The target is the bacterial prevent-host-death protein: MTHLPANELKTKGIAAIEAALEHSPEAIVTVRGKDRFVVMEIEHYHYLRECELEAALSETEADLANGRVSRDSPEEHMKRIKARI

The starting design is a 77-residue minibinder: SNYGYSSAIWIVLQMILEAVESGDFKRAKRYFKRAVKRFSSNPEELIDEFEKALKEKDMENIEKVLIEFLRSIMYYQ

Backbone model:
Amino acid sequence: MTHLPANELKTKGIAAIEAALEHSPEAIVTVRGKDRFVVMEIEHYHYLRECELEAALSETEADLANGRVSRDSPEEHMKRIKARI
Amino acid sequence: SNYGYSSAIWIVLQMILEAVESGDFKRAKRYFKRAVKRFSSNPEELIDEFEKALKEKDMENIEKVLIEFLRSIMYYQ
């Protein structure tokens, strides 16, 4: 795991990010020695979202196979999702 | 009671809607296609409806297609 001190980002800008990601798909931005943020290329972010999607699809499949289904109306649940984004 | 929820399917829908809201229609289509092909017995009709709604930027129709998908796999099983 590559660590990128925040001061280096402040002084070198995007070049610091590019250098940190040269050998790792992710870099941890540290502030006063504490891990605070993660930075990655957008393509890697999309890959992780694809993985998240597959996990959700697999869990849905298991719920359906075991009869774990919601009795809520789809419209009511859609309203809750929209309120969160 | 542990009433049935598939929090995972709602996560899928949230991911699709977030992609739509951000204007990333390619990703929204890709996610929806994967979901319907996994669970729907007639995925091509839903995919066509979703793609049409995206082309028209018709948010109401996008949501209606997502609800239609949910009804086909969860609400009435």
């Amino acid at each position: 795991m590559t660590h990128l001190p925040a001061n280096e980002l402040k002084t070198k800008g995007i070049a610091a990010i590019e250098a940190a990601l040269e050998h790792s798909p992710e870099a941890i931005v540290t502030v006063r020695g504490k891990d605070r943020f993660v930075v990655m290329e957008i393509e890697h972010y999309h890959y992780l979202r694809e993985c998240e999607l597959e996990a959700a699809l697999s869990e849905t499949e298991a719920d359906l196979a075991n009869g774990r289904v919601s009795r809520d109306s789809p419209e009511e649940h859609m309203k809750r999702i929209k309120a969160r984004i | 009671s542990n009433y049935g929820y598939s929090s995972a399917i709602w996560i899928v829908l949230q991911m699709i809607l977030e992609a739509v809201e951000s204007g990333d229609f390619k990703r929204a289509k890709r996610y929806f296609k994967r979901a319907v092909k996994r669970f729907s017995s007639n995925p091509e009709e839903l995919i066509d409806e979703f793609e049409k709604a995206l082309k028209e930027k018709d948010m109401e129709n996008i949501e209606k297609v997502l609800i239609e998908f949910l009804r086909s796999i969860m609400y009435y099983q």

All structures and binding outcomes here are computed predictions, and none has been checked by experiment.

What does W10E, in the binder's first helix, do to binding? The mutant is a better predicted binder and becomes the template for further swaps. Like Trp10, Glu10 hydrogen-bonds to the target's His77 and rests against its Ile81, but it also forms salt bridges with target Arg80 and Arg84. An acid probably suits this basic patch better than a neutral ring does.

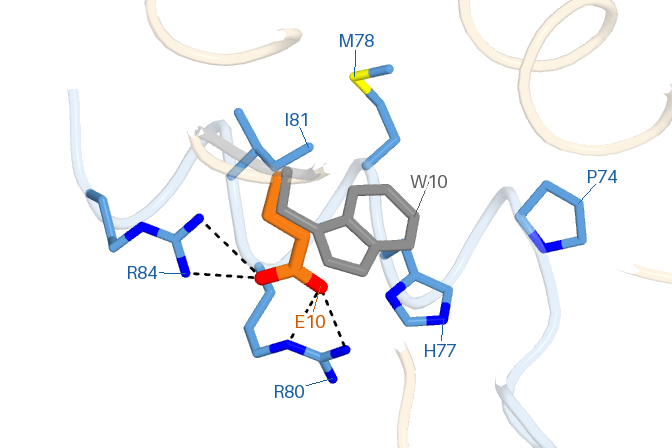
W10E, with the old side chain in gray, the new one in orange and target residues, including His77, Arg80, Ile81 and Arg84, in blue. In every panel, a dashed line is a polar contact in that particular model; some don't hold up in repeat predictions, and the text doesn't count them.

How does the template respond to I11A, L66Y and I67W? Predicted binding is far weaker. Ala11 hardly reaches target Ala56. In the binder's fourth helix, Tyr66 still meets target Met78, but Trp67 trades the target's Glu75 and Met78 for Pro74. Lost packing or added bulk could be responsible.

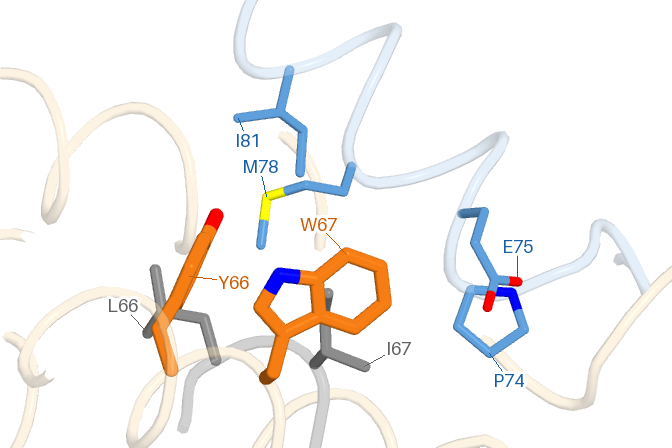
I67W and L66Y beside target Pro74, Glu75, Met78 and Ile81.

What follows from E10Q, I67A and R71Y? This mutant is a much poorer predicted binder. Neutral Gln10 hydrogen-bonds to target Arg84 but cannot form salt bridges, and both Ala67 and Tyr71 lose contact with target Glu75. Removing charge pairs at separate sites is a plausible cause.

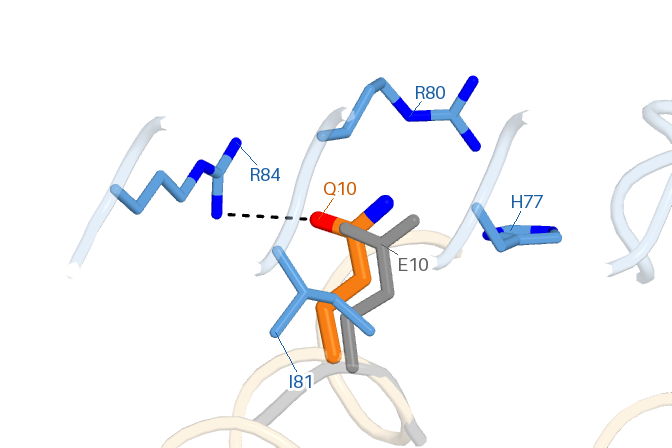
E10Q with target His77, Arg80, Ile81 and Arg84.

What if E10K, L13K and R34G are combined? They are expected to hurt badly, and no reliable bound arrangement emerges. The lysines would bring positive charge toward the target's Arg80 and Arg84, while Gly34 removes the second helix's salt bridges to target Glu50 and Glu54 at that position. Either could contribute.

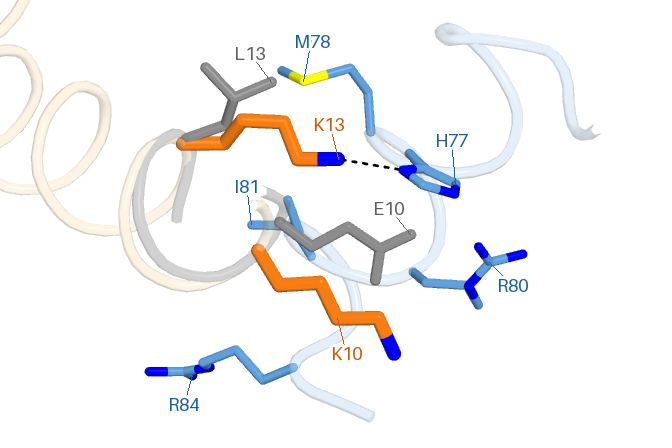
E10K and L13K with target His77, Arg80, Ile81 and Arg84.

Does L70M, in the fourth helix, make a difference? Predicted binding is about the same, so the template stands. Met70 keeps leucine's contact with target Pro74 and also reaches His77, suggesting that either hydrophobic side chain serves here.

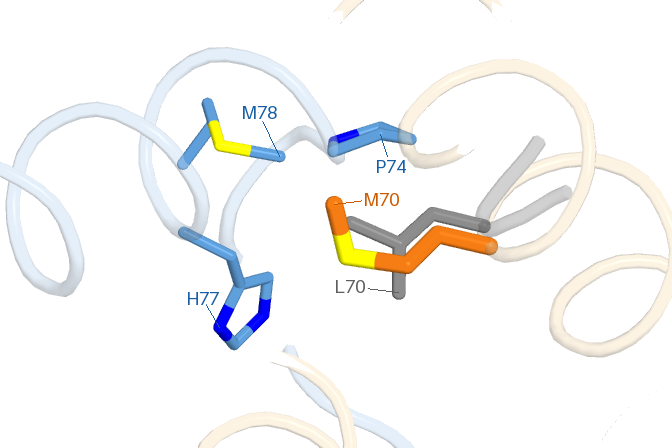
L70M near target Pro74, His77 and Met78.

How do Y5T, L70V and Q77I fare together? They leave predicted binding essentially unchanged and are not kept. In the binder's opening loop, Thr5 replaces packing against target Ser70 with a hydrogen bond between their backbones. Binder Val70 still touches target Pro74, while binder Ile77 only grazes target Val69. Small gains and losses may cancel.

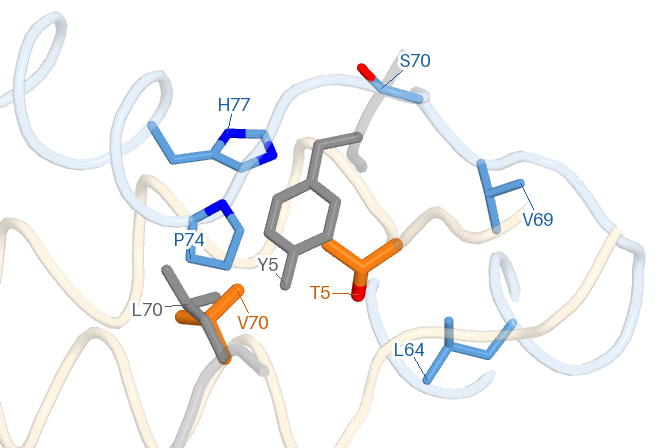
Y5T and L70V, with the old binder overlaid on the new pose, near target Val69, Ser70 and Pro74.

What about V36A, in the second helix? It is expected neither to help nor to hurt, and the template keeps valine. Neither side chain makes lasting contact with the target, which probably explains the indifference.

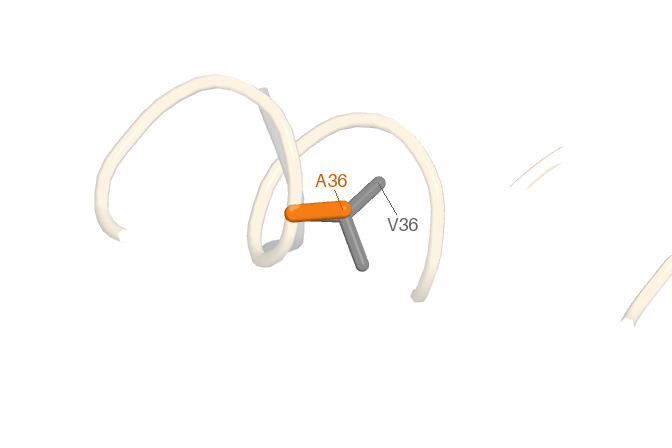
V36A, with no target residue close enough to draw.

Where do A8K, E10I and N42S lead? The mutant is predicted to bind more weakly. Ile10 lies against the target's His77 and Ile81 but gives up glutamate's hydrogen bond and salt bridges. Lys8 keeps target Glu59 and loses Thr60, and binder position 42 stays off the interface. The missing acid is a likely contributor, though it is not tested alone.

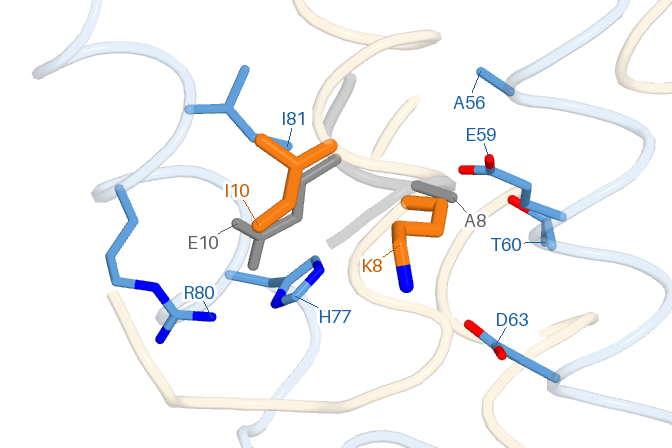
E10I and A8K with target Glu59, Thr60, His77, Arg80 and Ile81.

What is the effect of E10F, R30S and R38V? Predicted binding is much weaker. Each swap removes salt bridges to the target: Phe10 those to Arg80 and Arg84, Ser30 that to Glu50, and Val38 those to Glu54 and Glu61. Binder Arg27 picks up target Glu50, apparently without making up the loss.

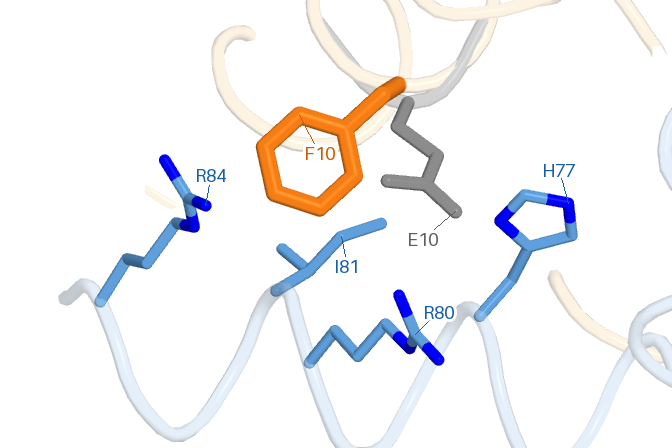
E10F beside target His77, Arg80, Ile81 and Arg84.

How do Y5I, Q14A and R71K compare with the template? They come out level in predicted binding and are set aside. Ile5 gains packing against target Leu64 and His77 and a backbone hydrogen bond with Ser70. However, Ala14 and Glu10 lose their polar links to target Arg84, and Lys71 lacks arginine's salt bridge to target Glu75. These changes may offset one another.

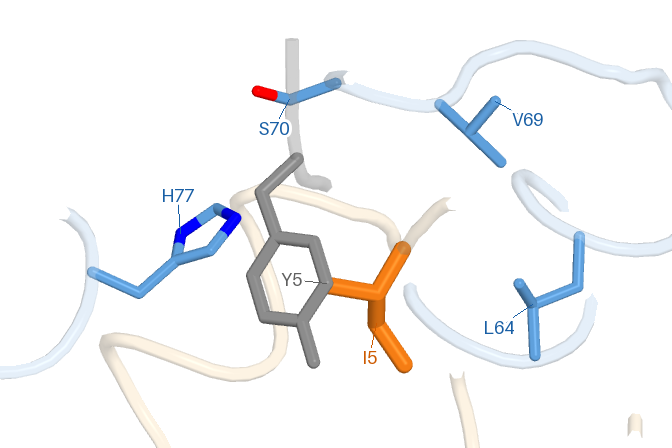
Y5I, with the old binder overlaid on the new pose, near target Leu64, Val69, Ser70 and His77.

What happens with V12L, E21F and F39H? The result is a far poorer predicted binder. Val12 fits against the target's Leu53, Ala56 and Leu57, whereas the larger Leu12 retains only Leu57. His39, more polar than phenylalanine, loses target Leu57 and Leu64. Disturbing this hydrophobic surface probably outweighs Phe21's closer contact with target Ile85.

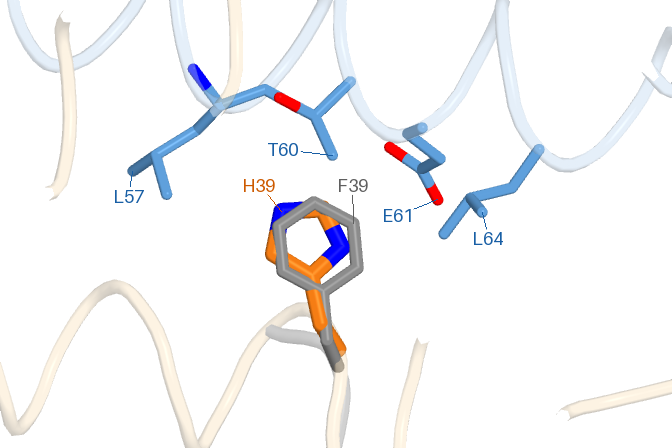
F39H with target Leu57, Thr60, Glu61 and Leu64.

Does S6H, in the opening loop, shift the prediction? Expected binding stays about the same, and serine remains. Neither residue holds a steady contact with the target in this template, so there may be little to gain or lose.

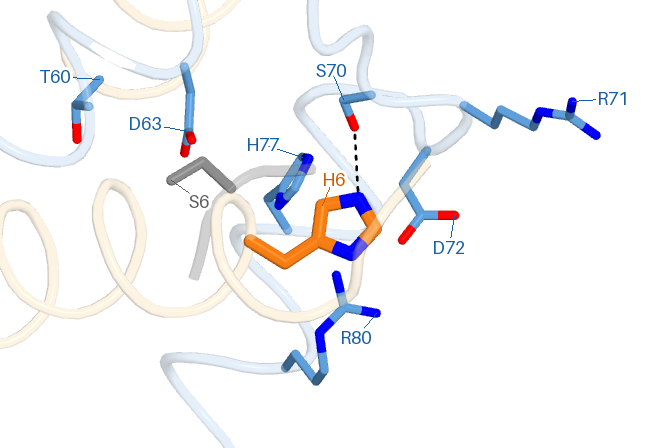
S6H near target Thr60, Asp63, Ser70 and His77.

What does the first-helix charge reversal E21K do? Predicted binding hardly moves, and the swap is not adopted. Lys21 leans on target Ile85, which glutamate only brushes. Neither forms a salt bridge with the target, so charge seems unimportant here.

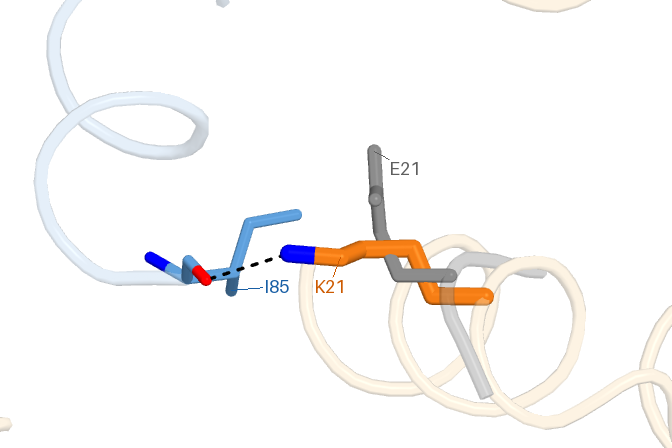
E21K beside target Ile85.

How does a mutant carrying L13D, Q14M and F39Y fare? It is predicted to bind more weakly. Asp13 puts a charge against the target's hydrophobic Ile81, and Met14 loses the hydrogen bond to target Arg84. Tyr39 bonds to the backbone of target Leu57 but leaves Leu64. Any of these could be costly.

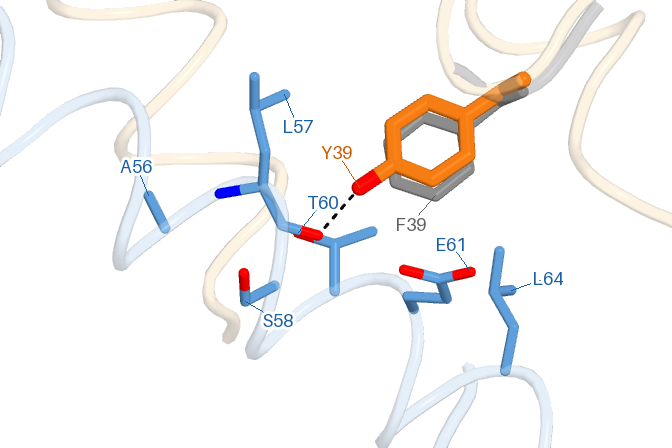
F39Y in the combined mutant, with target Leu57, Thr60, Glu61 and Leu64.

And F39Y by itself? It too is expected to hurt. Tyr39 touches the same target residues as phenylalanine (Leu57, Thr60, Glu61 and Leu64) and adds hydrogen bonds to the target's backbone, so the contacts do not explain the result. Perhaps stripping water from the hydroxyl costs more than those bonds return.

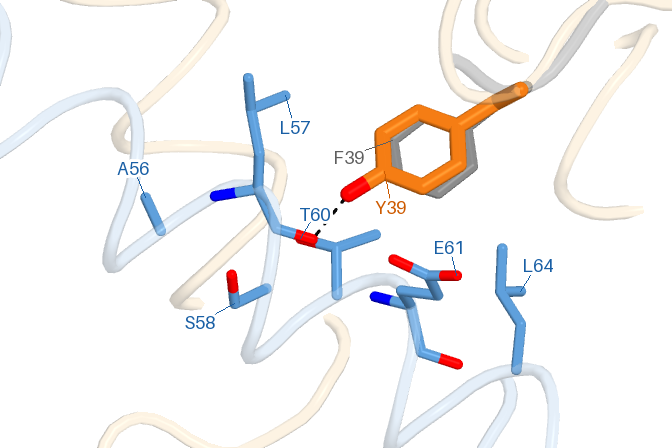
F39Y alone, with target Leu57, Thr60, Glu61 and Leu64.

What if Y5I and Q14A are joined by M15L? The mutant is predicted to bind more tightly and becomes the template. Ile5 nestles against the target's Thr60, Leu64 and His77 and forms the backbone hydrogen bond with Ser70. Ala14 largely withdraws from the target, while Leu15 keeps methionine's contacts with target Arg49, Glu52 and Leu53. Since Y5I and Q14A gave no net gain alongside R71K, the difference may lie in adding Leu15, keeping binder Arg71, or both.

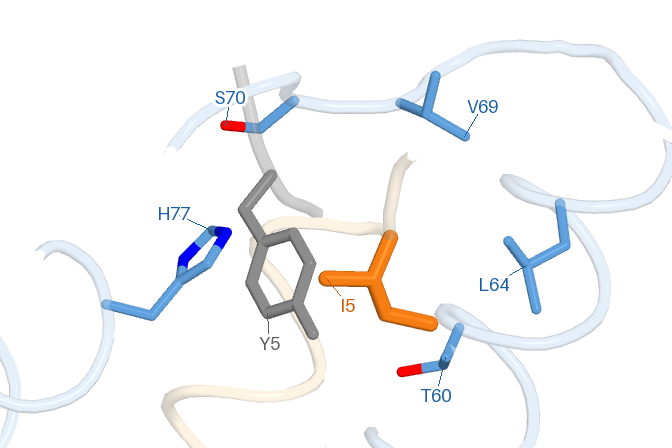
Y5I, with the old binder overlaid on the new pose, near target Thr60, Leu64, Ser70 and His77.

How does this template take I9N, Y31I and L66W? Predicted binding is far weaker, and the complex is too uncertain for its contacts to be read. In the template, Ile9 meets target Thr60, Tyr31 covers target Glu50 and Leu53, and Leu66 touches target Met78. Changing polarity and size at these sites may spoil the interface or the binder's own fold.

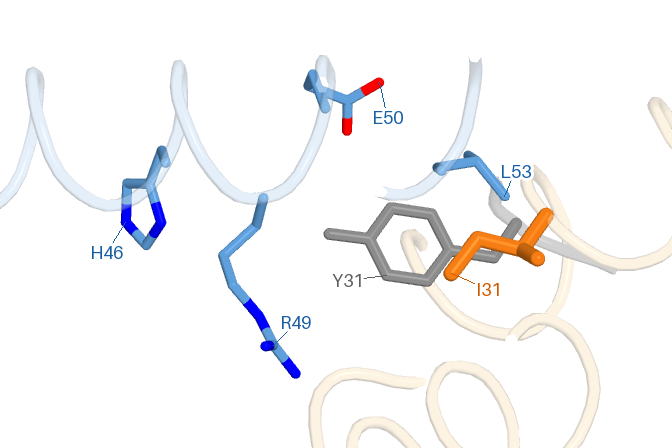
Y31I with target His46, Arg49, Glu50 and Leu53.

The best design carries Y5I, W10E, Q14A and M15L, and is a far better predicted binder than the starting one: SNYGISSAIEIVLALILEAVESGDFKRAKRYFKRAVKRFSSNPEELIDEFEKALKEKDMENIEKVLIEFLRSIMYYQ

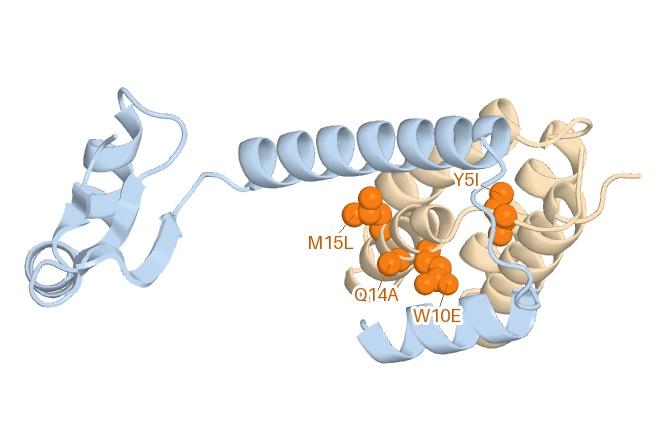
The final complex, with the target in pale blue, the binder in pale orange and the side chains from Y5I, W10E, Q14A and M15L as orange spheres.

Against this target, the predictions favor hydrophobic packing bordered by complementary charges. The binder's Ile9, Ile11, Val12, Leu15, Tyr31 and Phe39 cover the target helix from Arg49 to Leu64, and Ile5 reaches from there to target His77. Binder Leu13, Leu66, Ile67 and Leu70 cover the target's Pro74, Met78 and Ile81. Around this packing, the favored design has an acid at position 10 facing target Arg80, arginines at 30, 34 and 38 facing target Glu50, Glu54 and Glu61, and an arginine at 71 facing target Glu75.

Single swaps give the clearest predicted preferences: glutamate over tryptophan at binder position 10, and phenylalanine over tyrosine at 39. Binder positions 6, 21, 36 and 70 tolerate the changes tried. With less certainty, because those swaps come in groups, the predictions argue against stripping away the charge pairs, placing polar side chains at binder positions 9 or 13, and adding bulk at 12, 66 or 67.